The target was YxaF, an uncharacterized HTH-type transcriptional regulator from Bacillus subtilis.

Target sequence: MTSRGDSREKILHTASRLFQLQGYHATGLNQIVKESGAPKGSLYHFFPNGKEELAIEAVTYTGKIVEHLIQQSMDESSDPVEAIQLFIKKTASQFDNTESIKGIPVGLLASETALISEPLRTVCMKVFKSWEAVFARKLMENGFAEEEANQLGTLINSMIEGGIMLSLTNKDKTPLLLIAEQIPVLVRKKG

Starting minibinder: MEDYLEKILLAAIENPNDREALREYAEQSKKFLSEQETEEAFKEIVEDILEFLVSEAKEEGIEFTDEQKELLYEIMREIWEEAKNQ

Predicted starting complex, target first:
């Protein structure tokens, strides 16, 4: 990786982290550059259209990381209930101590910007749909019809996003663990 | 987009006397340049942009002369002044 690639990556990764912790509006470009250790001039080069451009890429970057983590959990068990529970429990583990709390991957930025930025609304929507598709695919591989699998994917994503918000505000993983306990009920096949 | 930005950067580095190549590079920062309202703020952002370009050129084995740095500075000032006259 070239020195230029290192600087771009530092800026992008720092923006991703800060947006998850602080949201879009509370995170400024000066903070991102300072905490990344990258030269400020590299920001102007790599993200010439400013904060919104950087945020679109940061959301995409975060979205791919989370998508990969979901896929990893799906691959660890042939039982979709166990696989989904595994992902939820991994997500909950960030609340085992305050220093491991990573914030809200996309939901905070999404809720801040969906009514004021069409580009940010669109990228967040695509990211959420990509996560839901991973859950849905696991379900279809395990006998669920496509329509039902897609609906369950949306429900599971909705519950996890809500569970993260409640766990964050309580500083307590119990909401996510309650959601994990309900997966067998939610993902039951009709006989 | 990364390939395009890389090409623009390398064209400026490899052609440091080519006003068209330097202008195309500087235009990538037009949004940031146009937002500056004072001479002091303008000079600060220009120094950041110059420092980046000079550092990247050095990694490619190219040293910018003072005349070449001044040419890029003049181009960025033109962009800034054009934005103010809109």
């Amino acid at each position: 990786m070239t020195s230029r690639g290192d600087s771009r990556e530092k800026i992008l990764h720092t923006a991703s982290r800060l947006f998850q912790l602080q949201g879009y509006h509370a995170t400024g470009l000066n903070q991102i550059v300072k905490e990344s250790g990258a030269p400020k001039g590299s920001l102007y080069h790599f993200f010439p259209n400013g904060k919104e451009e950087l945020a679109i890429e940061a959301v995409t970057y975060t979205g791919k990381i989370v998508e990969h983590l979901i896929q990893q959990s799906m691959d660890e068990s042939s039982d979709p209930v166990e696989a989904i529970q595994l992902f939820i429990k991994k997500t909950a583990s960030q609340f085992d101590n305050t220093e491991s709390i990573k914030g809200i991957p996309v939901g905070l930025l999404a809720s801040e910007t969906a009514l004021i930025s069409e580009p940010l609304r669109t990228v967040c929507m695509k990211v959420f749909k990509s996560w839901e598709a991973v859950f849905a695919r696991k379900l279809m591989e395990n006998g669920f019809a496509e329509e039902e699998a897609n609906q369950l994917g949306t429900l599971i994503n909705s519950m996890i996003e809500g569970g993260i918000m409640l766990s964050l505000t309580n500083k307590d993983k119990t909401p996510l663990l309650l959601i994990a306990e309900q997966i067998p009920v939610l993902v039951r096949k009709k006989g | 987009m990364e390939d395009y930005l890389e090409k623009i950067l390398l064209a400026a580095i490899e052609n440091p006397n080519d006003r068209e190549a330097l202008r195309e590079y500087a235009e990538q920062s037009k949004k940031f340049l146009s937002e500056q309202e004072t001479e002091e703020a303008f000079k600060e952002i220009v120094e950041d942009i110059l420092e980046f370009l000079v550092s990247e050129a050095k990694e490619e084995g190219i040293e910018f002369t003072d005349e070449q740095k001044e040419l890029l500075y003049e181009i960025m000032r033109e962009i800034w002044e054009e934005a103010k006259n809109q």

All structures and outcomes here were computed, so gains and losses refer to predicted interfaces rather than measured affinities.

## Candidate 1

The starting binder served as the template for L10→R in helix 1 and D48→S in helix 3. L10 had grazed target R4, while D48 had rested against target K40 and Y44. The result was a predicted loss.

S48 kept both neighbours, but R10 put a positive charge beside target R4, which lost its salt bridge to binder E60. Repulsion probably contributed.

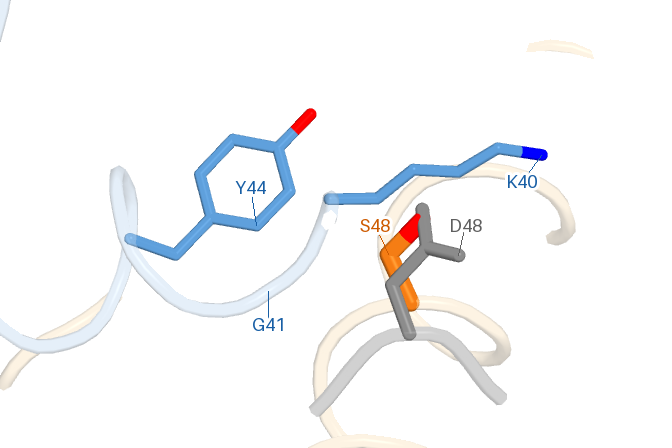
D48→S beside target K40, G41 and Y44, with the old side chain gray, the new one orange and target residues blue. Each close-up shows one of several predicted models, with close polar atoms joined by dashes; the discussion ignores those that don't recur across predictions.

## Candidate 2

The swaps were L5→V in helix 1 with Q28→A and F32→Y in helix 2. On the target, L5 had touched F46, Q28 had brushed Y44 and P48, and F32 had sat among L29, Y44, P48 and G50. By the model, this candidate was less likely to bind.

Y32 hydrogen-bonded to the backbone of target F47 and G50, but V5 traded target F46 for H45. Shrinking the other two side chains may have outweighed the new bonds.

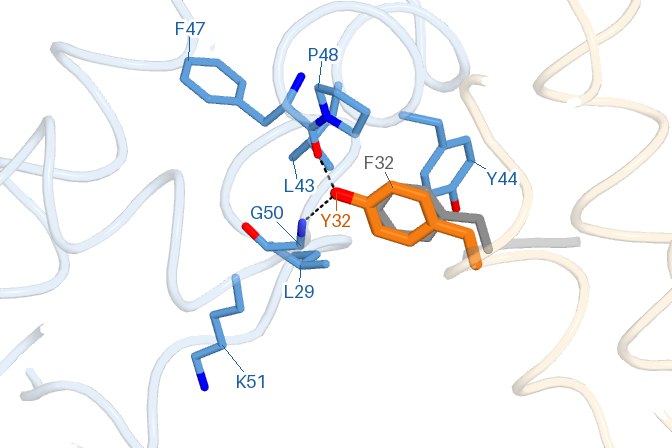
F32→Y among target L29, Y44, F47, P48 and G50.

## Candidate 3

Helix 3 took I45→M, I49→D and E60→D. Both isoleucines had leaned on target Y44, and E60 had paired with target R4. The predicted effect was neutral, and the template stayed.

M45 and D60 preserved their contacts, while D49 only skimmed the target. New contacts from binder L5, L10 and Y25 may have compensated.

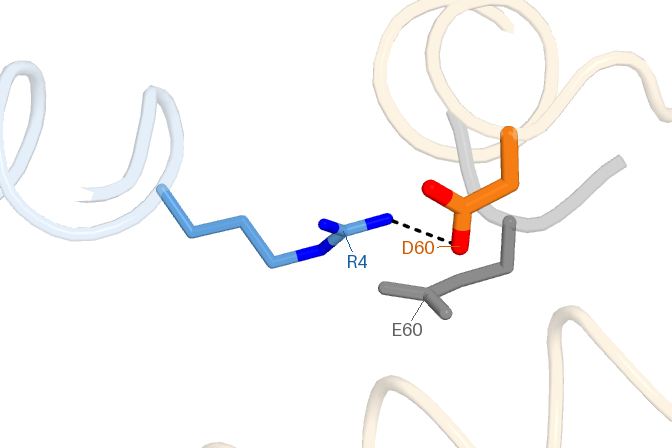
E60→D next to target R4.

## Candidate 4

Next came Q28→N, I45→L and Q68→D. Q28 had only brushed target Y44 and P48, I45 had touched that tyrosine, and Q68 in helix 4 had no lasting target contact. A predicted gain made this the new template.

N28 hydrogen-bonded to the backbone of target H45 and met target P48. L45 stayed on target Y44, and binder D48 gained a salt bridge to target K40. The shorter amide plausibly suited the backbone better, though no swap was tested alone.

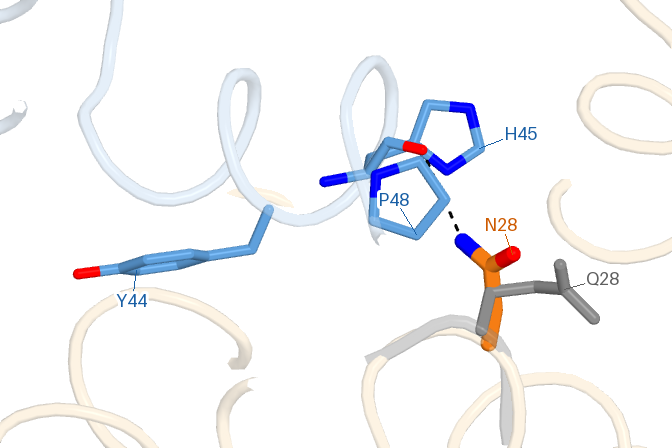
Q28→N near target Y44, H45 and P48.

## Candidate 5

K31→W in helix 2 and L45→W replaced residues touching target N49 and Y44, respectively. The predicted effect was negative.

Both tryptophans kept those partners, and W31 added target G50. However, the hydrogen bond from binder N28 and the salt bridge from binder D48 disappeared, suggesting that the bulk disturbed nearby polar contacts.

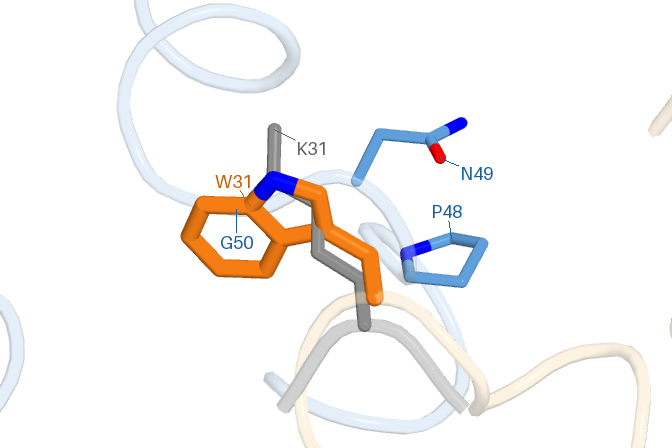
K31→W beside target P48, N49 and G50.

## Candidate 6

This candidate combined L10→Q, F32→Y and F52→Y. L10 had grazed target R4, F32 had lain against target L29, Y44, P48 and G50, and F52 in helix 3 had covered target G41, S42 and H45. The model found it more likely to bind, and it became the template.

Q10 hydrogen-bonded to target R4, Y32 bonded to the backbone of target F47 and G50, and Y52 extended to target P39. Binder L5, I8 and N28 gained contacts with target H45. Tyrosine probably suited these sites by adding a hydroxyl while keeping the ring, although F32→Y had not been enough in candidate 2.

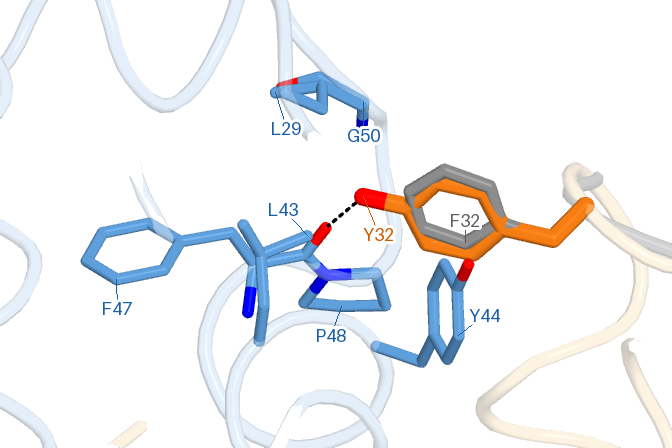
F32→Y with target L43, Y44, F47, P48 and G50.

## Candidate 7

E6→Q in helix 1 and E60→Q changed two salt-bridge partners of target R4, while Y32→S changed the residue against the target's F47–G50 loop. A large predicted loss followed.

The model could not place the binder reliably, leaving no contacts to inspect. Losing the charges, the ring or both could have been responsible.

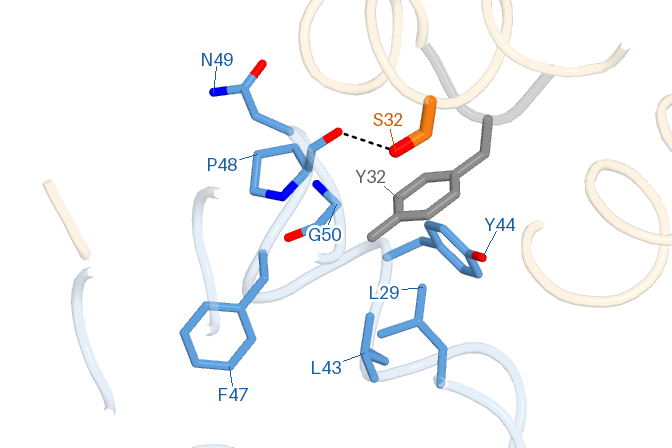
Y32→S with target Y44, F47, P48 and G50.

## Candidate 8

Helix 2 received S29→Y and K31→H. S29 had just reached target Y44, and K31 had touched target N49. This came out as a predicted loss.

H31 kept its partner, and Y29 pressed against target Y44 and H45. Binder L5, I8 and N28 each lost a contact with that histidine, so the new ring may have crowded them.

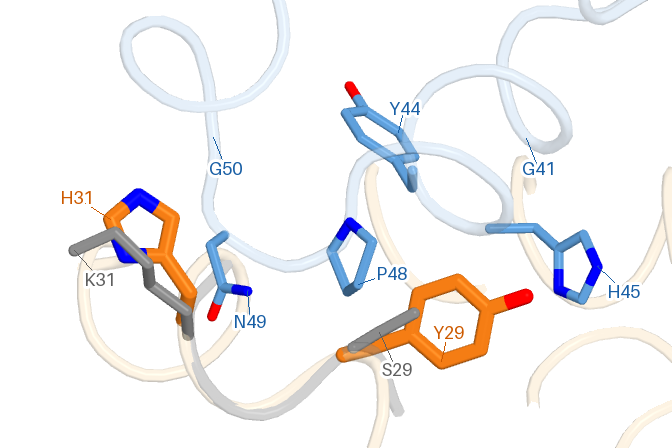
S29→Y and K31→H near target Y44, H45 and N49.

## Candidate 9

Here the swaps were E2→Q, L5→T and Y32→V. E2 in helix 1 had formed a salt bridge with target R8, L5 had contacted target H45 and F46, and Y32 had held the target loop. The predicted effect was strongly negative.

No dependable binding arrangement emerged. A charge pair, a hydrophobic side chain and the loop-binding ring went together, so the blame could not be divided.

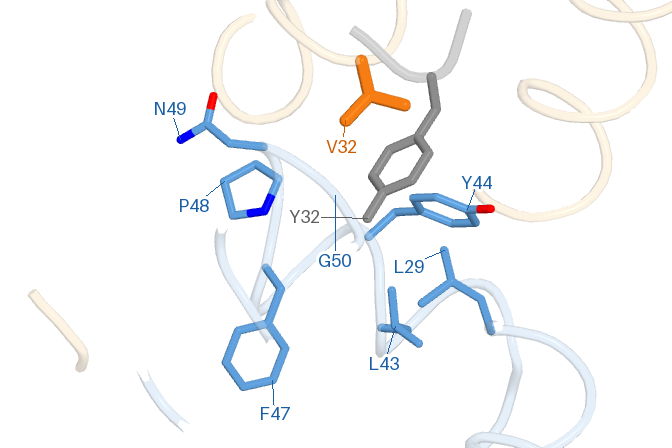
Y32→V with target L43, Y44, F47 and P48.

## Candidate 10

E6→D, Y32→Q and Y52→F altered residues facing target R4, the F47–G50 loop and the P39–H45 stretch, respectively. By the model, binding became far less likely.

The binder's placement was uncertain. Glutamine can hydrogen-bond but perhaps could not replace the ring's packing, and the other swaps may also have mattered.

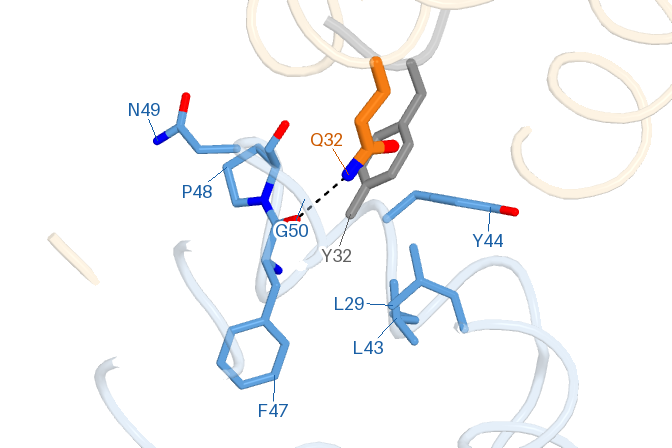
Y32→Q with target Y44, F47, P48 and G50.

## Candidate 11

K31→L was paired with Y52→H. K31 had touched target N49, and Y52 had spanned target P39, G41, S42 and H45. The predicted loss was large.

L31 retained its contact, but H52 fell short of target P39, and binder Y32 lost part of its hold on the loop. The smaller ring possibly filled its site less well.

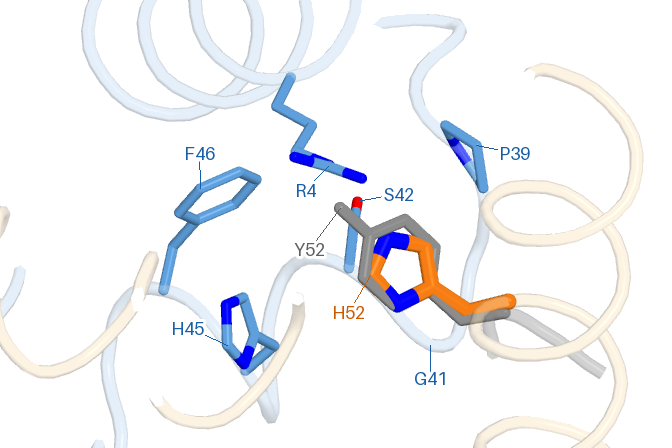
Y52→H beside target P39, G41, S42 and H45.

## Candidate 12

Y52→F removed the hydroxyl from the ring touching target P39, and I79→L changed a helix 4 residue with no lasting target contact. The predicted effect was strongly negative.

F52 missed target P39, binder L5 and I8 lost contacts with target H45, and binder Q10 lost its bond to target R4. This suggested that the hydroxyl mattered in this template, although an effect of L79 on the fold remained possible.

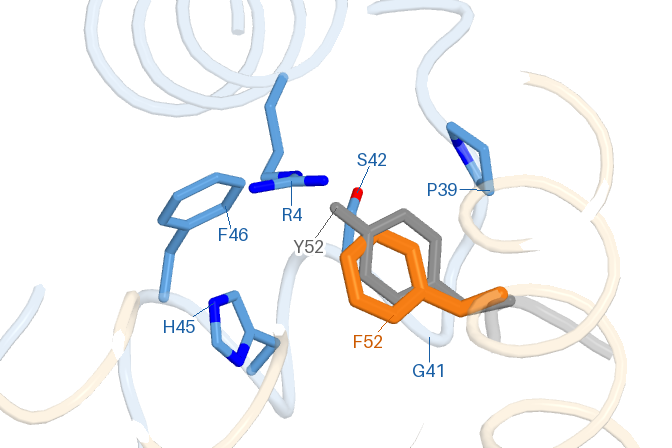
Y52→F near target R4, P39 and H45.

## Candidate 13

This set comprised L5→Y, E6→Q and Y25→T. L5 had met target H45 and F46, E6 had paired with target R4, and Y25 in helix 2 had skimmed target H45. The candidate was much less likely to bind, by the model.

No trustworthy complex was predicted. As in candidate 7, neutralizing E6 was one of several possible causes.

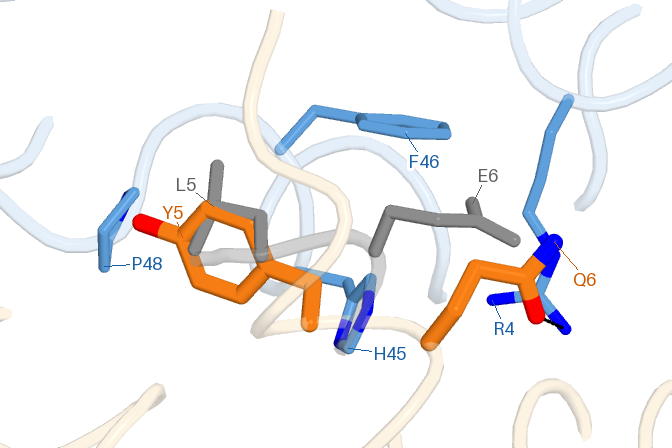
L5→Y and E6→Q with target R4, H45 and F46.

## Candidate 14

L5→H and Y52→N changed two neighbours of target H45, and E6→Q again changed a partner of target R4. The outcome was a large predicted loss.

The model settled on no reliable placement. Reduced hydrophobic cover around the histidine and the missing charge were both plausible explanations.

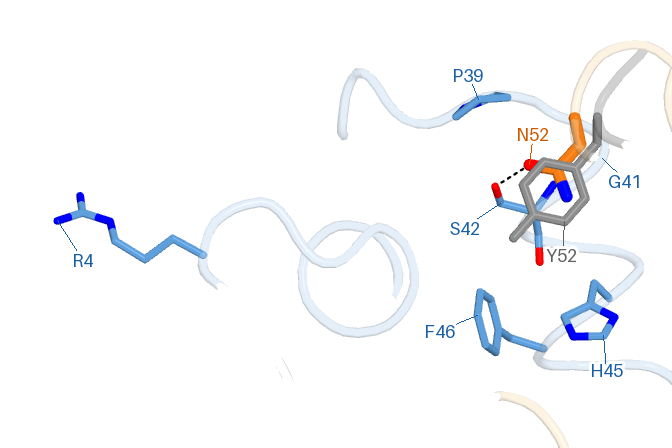
Y52→N with target P39, G41, S42 and H45.

## Candidate 15

The swaps were E2→Q, N28→W and S29→L. E2 had paired with target R8, N28 had bonded to target H45 and touched target P48, and S29 had grazed target Y44. Predicted binding fell sharply.

W28 kept the backbone bond and binder L29 met target Y44. However, Q2 lost the salt bridge, and target H45 lost its side-chain bond to position 28 and contacts with binder L5 and I8. Added bulk apparently could not replace those interactions.

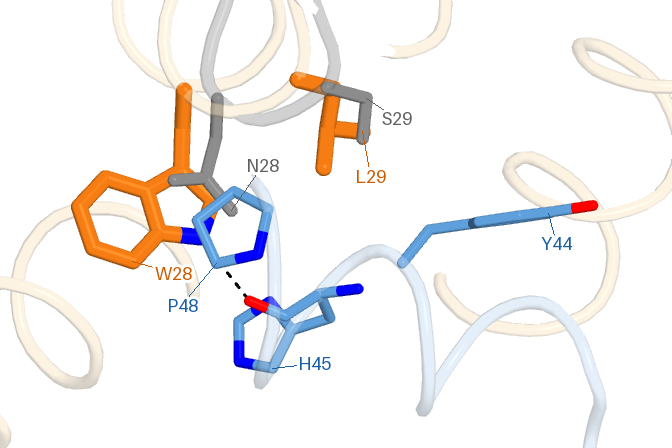
N28→W and S29→L beside target Y44, H45 and P48.

## Candidate 16

I8→N and I13→E in helix 1 accompanied E56→Y in helix 3. I8 had touched target H45, while I13 had brushed target R4 and E56 had formed a salt bridge with it. The predicted effect was strongly negative.

Without a reliable complex, the cause stayed open. The acid at position 13 seemingly could not make up for losing E56 and two hydrophobic side chains.

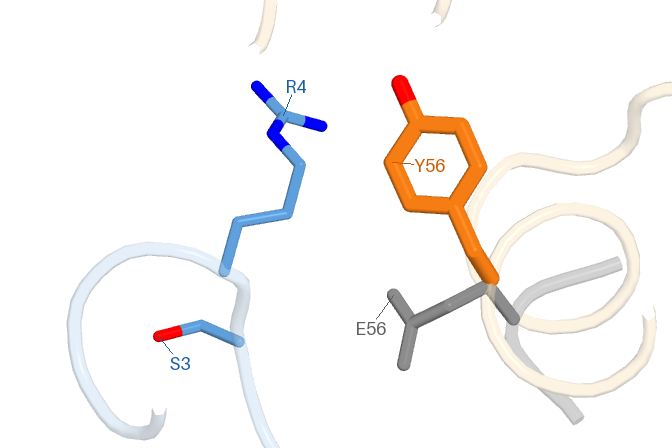
E56→Y with target S3 and R4.

## Candidate 17

L5→Y, I8→P and N28→L all replaced residues contacting target H45. By the model, this candidate was far less likely to bind.

Y5 hydrogen-bonded to target R8, which lost its salt bridge to binder E2. P8 made no lasting contact, and L28 lost the amide's hydrogen bonds. Proline may also have distorted helix 1.

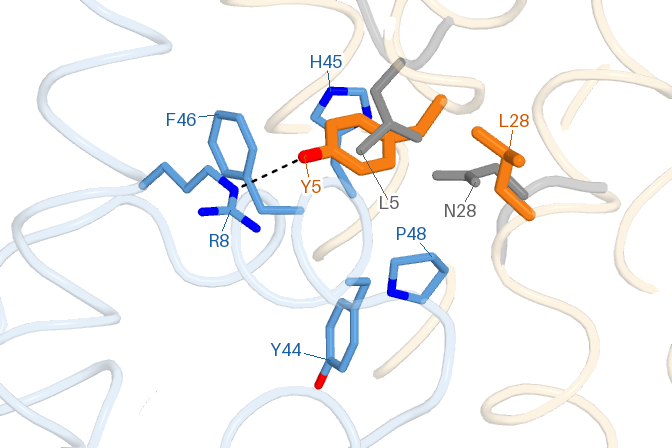
L5→Y and N28→L near target R8, H45, F46 and P48.

## Candidate 18

Helix 2 took Y25→F and K31→Y. Y25 had only skimmed target H45, and K31 had touched target N49. There was a slight predicted gain, and both swaps were kept.

F25 settled against target H45, and Y31 covered target N49 and G50. The benefit probably came from adding packing without displacing other contacts.

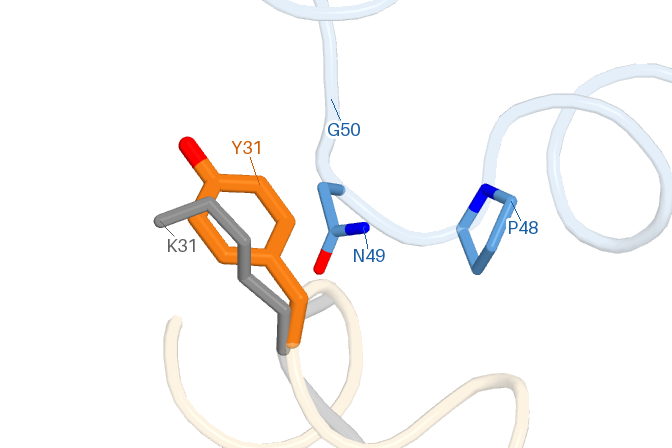
K31→Y beside target P48, N49 and G50.

## What the predictions favored

Candidate 18 was the best overall, a large predicted gain over the start, with a confidently modelled interface. It carried L10→Q, Y25→F, Q28→N, K31→Y, F32→Y, I45→L, F52→Y and Q68→D.

Final binder: MEDYLEKILQAAIENPNDREALREFAENSKYYLSEQETEEAFKELVEDILEYLVSEAKEEGIEFTDEDKELLYEIMREIWEEAKNQ

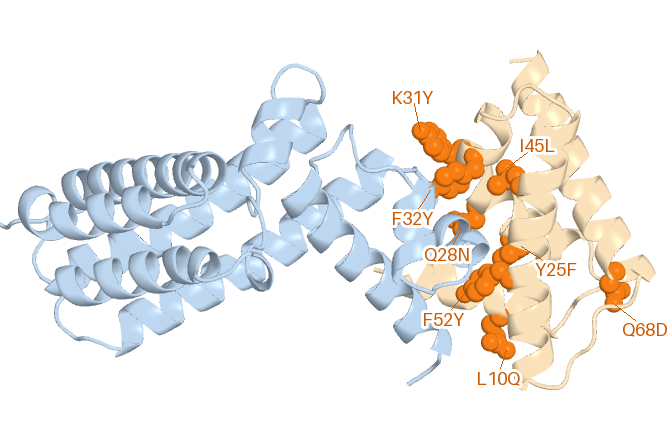
The final complex, with the target pale blue, the binder pale orange and side chains that differ from the start as orange spheres.

Since swaps always came in groups, preferences at single positions remained inferences. The predictions favored acids facing the target's arginines: binder E6, E56 and E60 around R4, joined by neutral Q10, and binder E2 at R8. Around target H45, they favored hydrophobic binder residues L5, I8, L9 and F25, plus a small hydrogen-bonding amide at 28.

They also favored tyrosine at binder position 32, bonded to the backbone of the target's F47–G50 loop, and at 52, reaching target P39. Binder Y31 added packing on the loop, while binder L45, D48 and I49 covered target Y44, a patch that tolerated some change.

The predictions disfavored combinations that put a positive charge beside target R4, removed the arginines' acidic partners, shrank binder Y32 or Y52, placed proline in helix 1, or added bulk at the expense of the contacts around target H45.